Client: My target is a barstar-domain protein from Streptomyces: MRSKVPFDITRPVAPWVVFGPRDAAEFTEQAAAFSAAGGRVYEVDARDLVDGAAVCDAFARAVGYPGSFGWNWDALVDRLDDLGDALTGGVGIVVVVRGADALLGADHLKVFMTMLCLGADRANNEVDPDGNLRDEPVVIEHFVFLLDELRAEEFAAVIEHPDLVVGVERDFLTVTLDLDVWRPDPAGRPKAP

My starting minibinder is: MKRKYSEKEKAIYEFLFIRLLRMVRDSGPSSKEFGLAFMSYLVDRVGFDKDYLLRIWNEELNK

How does it sit?

Consultant: All structures and binding outcomes here are computed, not measured. The binder's Leu20, Met23 and Phe34, on its first two helices, cover a hydrophobic target patch around Val111 and Met115. Binder Phe15 and Leu16 lie by target Pro184 and Trp182, and binder Arg19 forms a salt bridge with target Asp163. Each round is compared with the best design so far, the template.

Client: First, Met23 to Asn and Gly28 to Lys. Met23 contacts target Lys110, Val111, Thr114 and His161; the loop residue Gly28 makes a backbone hydrogen bond to target Asp107. How does this variant bind?

Consultant: Far more weakly, by prediction, with no reliable placement. Asparagine may be too short and polar here, or the loop may need glycine's flexibility.

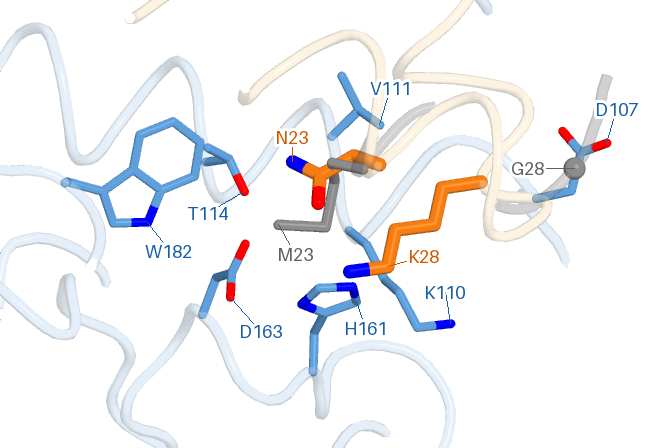
Met23 to Asn and Gly28 to Lys, overlaid on the template's pose near target Asp107, Val111 and His161, with old side chains gray, new ones orange and target residues blue. In every panel, a dashed line is a polar contact in that particular model; the text counts only contacts that most of the models share.

Client: Is binding gained or reduced with Leu16 to Tyr, Ser27 to Gly and Lys63 to Gln? Leu16 rests on target Trp182, Ser27 grazes the target, and Lys63 is free.

Consultant: Neither; predicted binding is about unchanged. Tyr16 adds target Leu118 and a hydrogen bond to Trp182's backbone, but the binder's Arg3 loses a salt bridge, perhaps offsetting that.

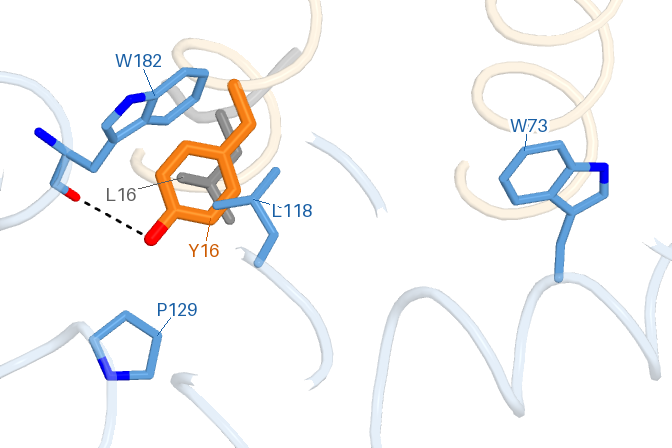
Leu16 to Tyr, beside target Leu118 and Trp182.

Client: True or false: Ala11 to Thr, Leu20 to Glu and Phe34 to Tyr would outperform the template. Ala11 touches target Arg189, while Leu20 and Phe34 share target Val111 and Met115.

Consultant: False; it is predicted to underperform badly, without a dependable pose. Burying a carboxylate and a hydroxyl against hydrophobic residues is probably costly.

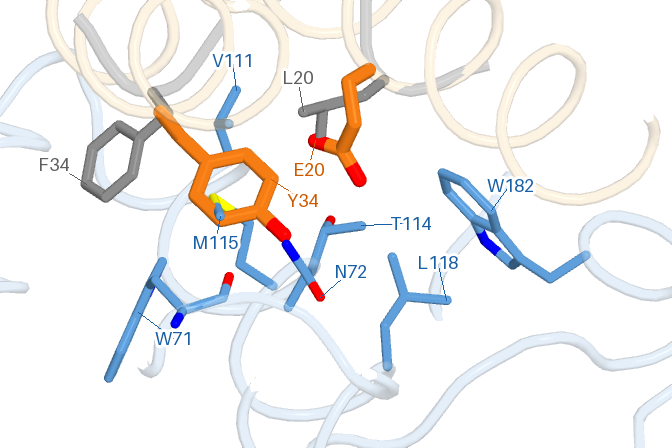
Leu20 to Glu and Phe34 to Tyr, overlaid on the template's pose near target Trp71, Val111 and Met115.

Client: Do Ala11 to Leu, Arg19 to Leu and Asp26 to Asn improve or worsen binding? Ala11 meets target Arg189, Arg19 pairs with Asp163, and Asp26 brushes His161.

Consultant: They worsen it greatly in the prediction, leaving the placement uncertain. Leucine cannot make Arg19's salt bridge, a plausible cause, though the other mutations may contribute.

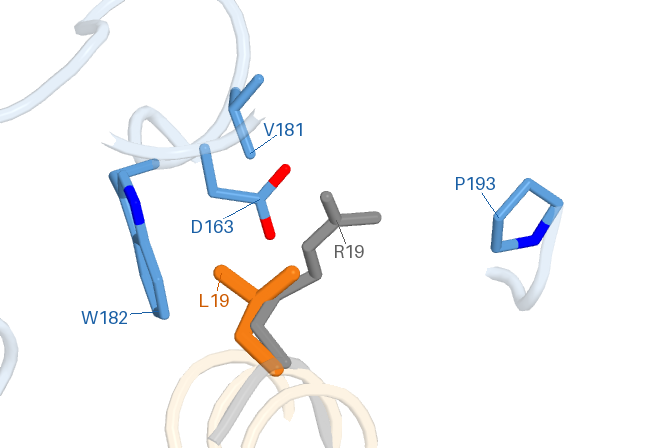
Arg19 to Leu, overlaid on the template's pose near target Asp163 and Trp182.

Client: Evaluate Phe34 to Met with Ala37 to Ser, in the second helix. Phe34 spans the patch from target Gly52 and Trp71 to Met115; Ala37 has no lasting contact.

Consultant: The pair is predicted to outperform the template, and replaces it. Met34 keeps target His108, Val111, Phe112 and Met115, Ser37 skims Cys56 and Trp71, and binder Tyr41 gains a hydrogen bond to target Asp74. Flexible methionine may let the helix settle better.

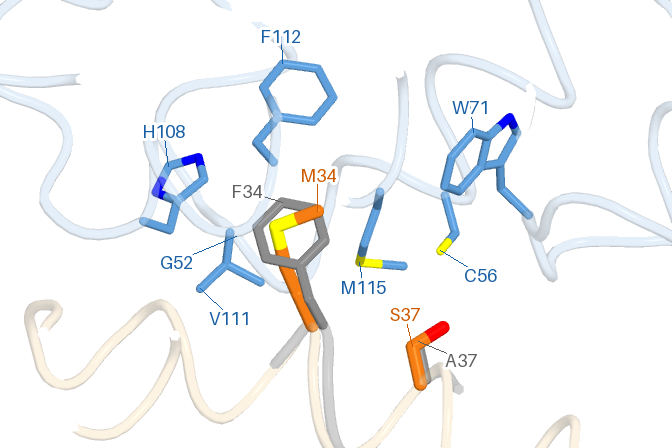
Phe34 to Met and Ala37 to Ser, near target Trp71, Phe112 and Met115.

Client: What happens to affinity with Leu20 to Phe and Tyr41 to Phe? Leu20 contacts target Thr114 and Met115; Tyr41 contacts target Asn72 and Asp74.

Consultant: Predicted affinity rises, and both are carried forward. Phe20 additionally reaches target Trp71, Val111 and Leu118. Phe41 gives up the hydrogen bond but meets Trp71, as does binder Phe38. This aromatic cluster probably fills the interface more completely.

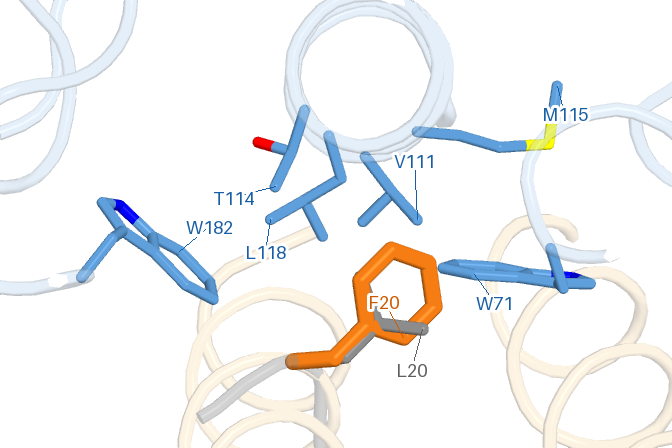
Leu20 to Phe, among target Trp71, Val111, Met115 and Leu118.

Client: How does the binder fare with Lys8 to Met and Phe41 to Ile? Lys8 lies against target Asp130, and Phe41 against Trp71 and Asn72.

Consultant: It is expected to bind much as the template does. Met8 keeps Asp130, while the pose shifts and Ile41 finds target Trp73 and Val77, apparently an even trade.

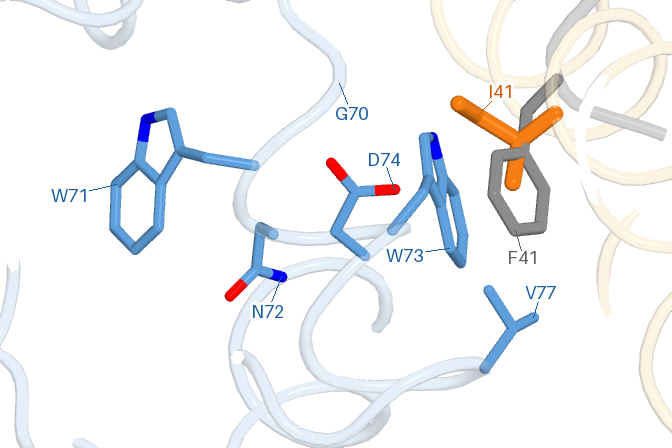
Phe41 to Ile, near target Trp71, Trp73 and Val77.

Client: Is binding gained or reduced with Ser31 to His and Phe38 to Tyr? Ser31 sits against target His108 and Val111, Phe38 against Trp71.

Consultant: Sharply reduced, by prediction; no credible pose emerges. Histidine may crowd a close approach, or the hydroxyl may disturb the aromatic cluster.

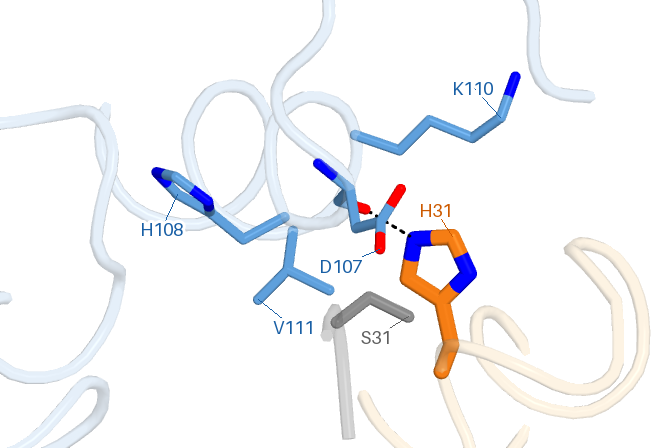
Ser31 to His, overlaid on the template's pose near target His108 and Val111.

Client: True or false: Leu16 to Gln with Phe20 to Trp would beat the template. Leu16 touches target Trp182, and Phe20 reaches from Trp71 to Leu118.

Consultant: False; predicted binding is far weaker. Gln16 hydrogen-bonds to Trp182's backbone, but the pose moves, and binder positions 20, 38 and 41 all lose target Trp71. Tryptophan may be too bulky for the cluster.

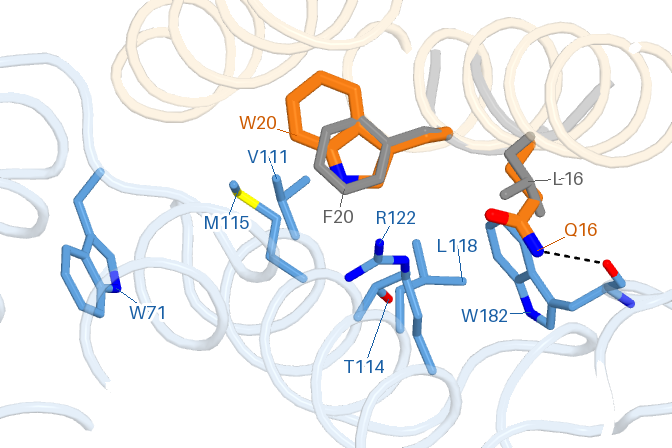
Leu16 to Gln and Phe20 to Trp, near target Trp71, Met115 and Trp182.

Client: Do Leu16 to Arg and Ser27 to Glu help or hurt? Leu16 rests on target Trp182; Ser27 only skims Asp107, Lys110 and Val111.

Consultant: Neither; the prediction looks neutral. Arg16 gains a salt bridge to target Asp121, and Glu27 leans on Lys110 and Val111. However, the binder shifts and its Phe20 leaves target Trp71, possibly cancelling the gains.

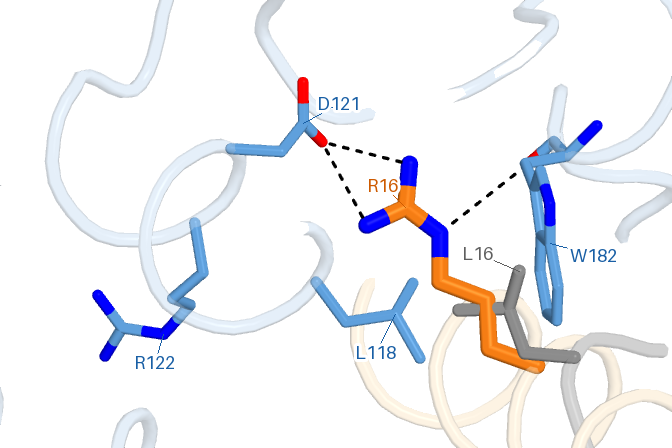
Leu16 to Arg, beside target Asp121 and Trp182.

Client: Evaluate Phe15 to Trp with Gly28 to Pro. Phe15 contacts target Trp182 and Pro184; Gly28 has its backbone bond to Asp107.

Consultant: It is predicted to underperform. Trp15 adds target Pro190, but Pro28 merely rests against Asp107. Proline has no backbone NH and stiffens the loop, which may explain the decline, although tryptophan could share the blame.

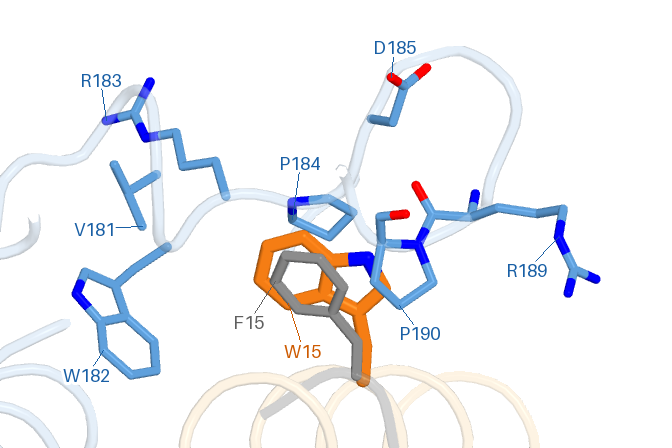
Phe15 to Trp, near target Trp182, Pro184 and Pro190.

Client: What happens to affinity with Phe15 to His, Met34 to Thr and Arg45 to Ile? Phe15 lies on target Trp182 and Pro184, Met34 in the hydrophobic patch, and Arg45 hydrogen-bonds to target Asn72.

Consultant: Predicted affinity falls. His15 bonds to target Val181's backbone but loses Pro184, Thr34 retains only Val111, and Ile45 makes no stable contact. The shorter side chains probably leave too much uncovered.

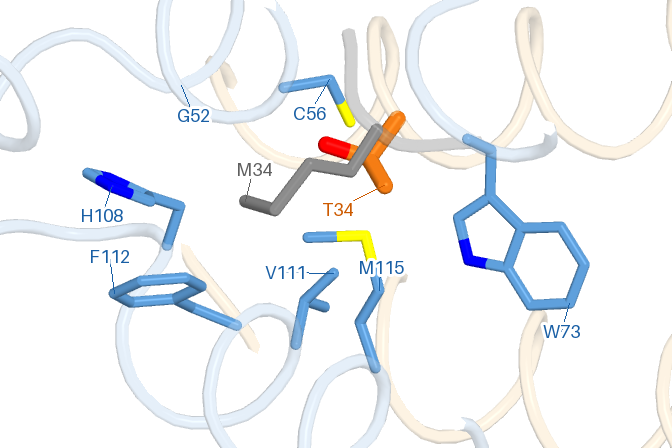
Met34 to Thr, facing target Val111, Phe112 and Met115.

Client: Describe binding with Arg3 to Ile, Glu9 to Met and Ser30 to Met. Arg3 now pairs with target Asp74, Glu9 touches Pro129, and Ser30 hydrogen-bonds to Asp107.

Consultant: It is modelled as about equal to the template. In a shifted pose, Ile3 disengages, Met9 keeps Pro129, and Met30 spreads over target Asp51, Gly52, Asp107 and His108. New packing seems to balance lost polar bonds.

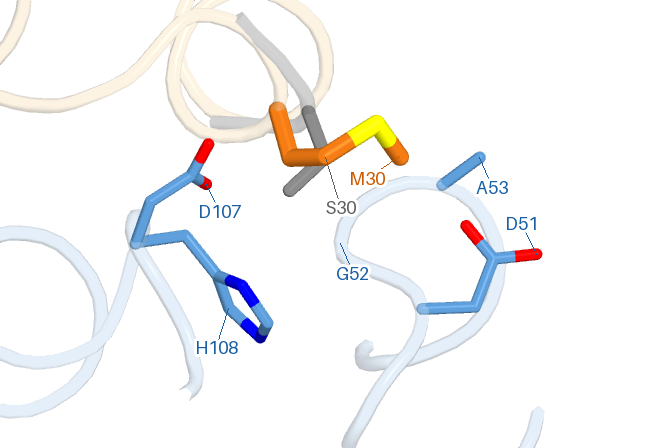
Ser30 to Met, near target Asp51, Gly52, Asp107 and His108.

Client: Is binding gained or reduced with Met23 to Leu and Met34 back to Phe? Met23 stretches from target Lys110 to Leu164, and Met34 covers Val111, Phe112 and Met115.

Consultant: Reduced, the prediction says. Leu23 reaches less of the target. Phe34 adds Gly52 and Val55, but the pose shifts and binder Phe20 loses target Trp71. Rings at both 20 and 34 may compete for room.

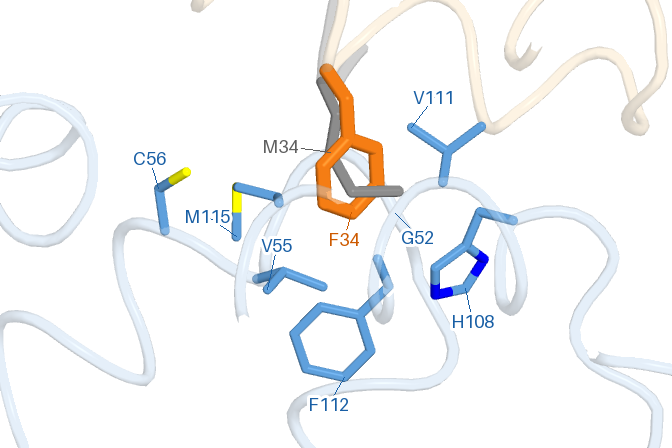
Met34 to Phe, among target Gly52, Val55, Phe112 and Met115.

Client: True or false: Phe15 to Tyr, Leu16 to Gln and Ser40 to Asp would outperform the template. Phe15 and Leu16 share target Trp182; Ser40 has no regular partner.

Consultant: True, by prediction, and this becomes the template. Tyr15 hydrogen-bonds to target Val181's backbone while covering Trp182, Pro184 and Pro190. Gln16 bonds to Trp182's backbone, and Asp40 just brushes Ser68. Adding hydrogen bonds while keeping the packing probably helps. It also suggests Trp20 caused the earlier loss alongside Gln16.

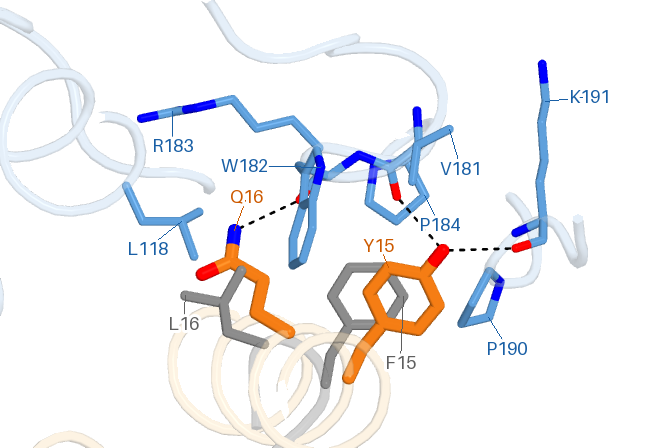
Phe15 to Tyr and Leu16 to Gln, beside target Val181, Trp182 and Pro184.

Client: Do Lys2 to Arg and Ser27 to Ala improve or worsen binding? Lys2 has no settled contact, and Ser27 grazes target Asp107 and Val111.

Consultant: Neither, as predicted. Arg2 hardly reaches target Asp78 and Ala27 grazes the same residues, so these loop positions seem to contribute little.

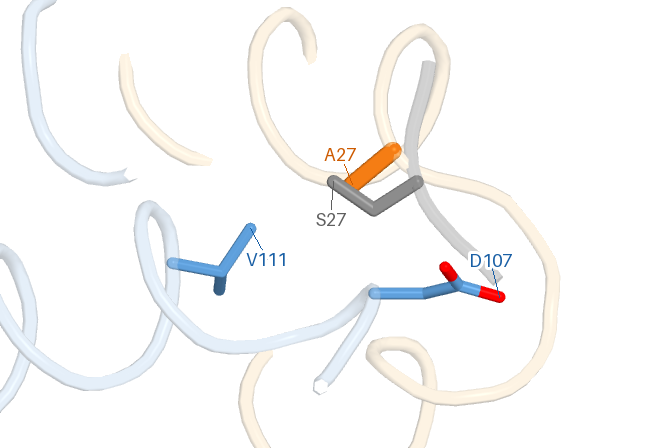
Ser27 to Ala, near target Asp107 and Val111.

Client: Evaluate Phe20 to Asp with Met23 to Ala. Both old side chains press on target Val111 and Thr114.

Consultant: It is predicted to fall far short, with no trustworthy pose. Aspartate would bury a charge, and alanine would probably leave a gap beside it.

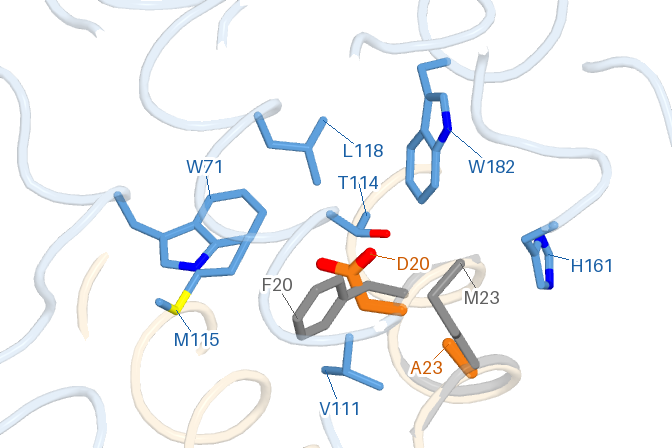
Phe20 to Asp and Met23 to Ala, overlaid on the template's pose near target Val111, Thr114 and Met115.

Client: What happens to affinity with Lys2 to Arg, Met23 to Leu and Ser27 to Ala? Met23 contacts target Lys110, Val111, Thr114 and His161; the others are peripheral.

Consultant: Predicted affinity holds steady. Leu23 keeps Thr114 and His161 and adds target Trp182. Since the other two mutations were neutral together, leucine appears acceptable here, pointing to Phe34 as the likelier problem in their earlier pairing.

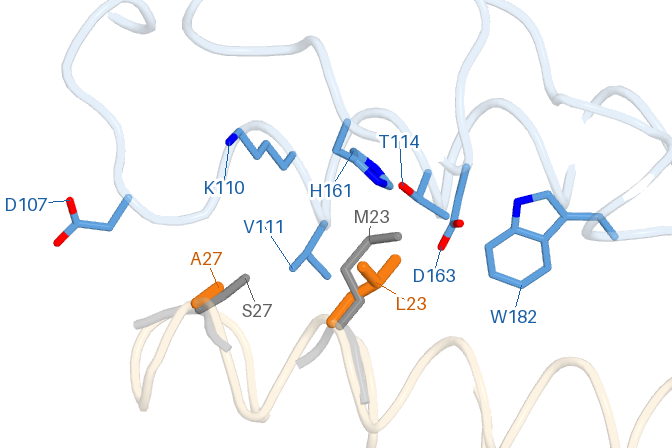
Met23 to Leu and Ser27 to Ala, near target Asp107, Thr114, His161 and Trp182.

Client: Which design is best overall?

Consultant: The one carrying Tyr15, Gln16, Phe20, Met34, Ser37, Asp40 and Phe41. It is predicted to bind far better than the start, with a confidently modelled interface: MKRKYSEKEKAIYEYQFIRFLRMVRDSGPSSKEMGLSFMDFLVDRVGFDKDYLLRIWNEELNK

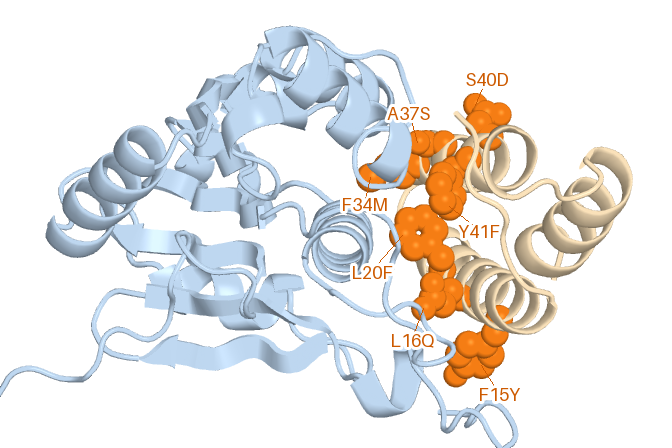
The final complex, with the target pale blue, the binder pale orange and side chains changed from the start as orange spheres.

Client: So what does this target want?

Consultant: The predictions favor well-fitted hydrophobic side chains over target Trp71, Val111, Thr114 and Met115: phenylalanine at binder position 20, methionine at 34, and methionine or leucine at 23. Binder Phe38 and Phe41 complete the cluster around Trp71, though isoleucine is tolerated at 41. At the target's Val181 and Trp182, they favor binder Tyr15 and Gln16, which both pack and hydrogen-bond to the backbone, with Arg19 paired to target Asp163. Binder positions 2 and 27 look permissive.

They disfavor charge or tryptophan at binder position 20, short side chains at 23 and 34, and replacing Arg19, Gly28 or the small Ser31. Those mutations all came alongside others, so each warning is an inference.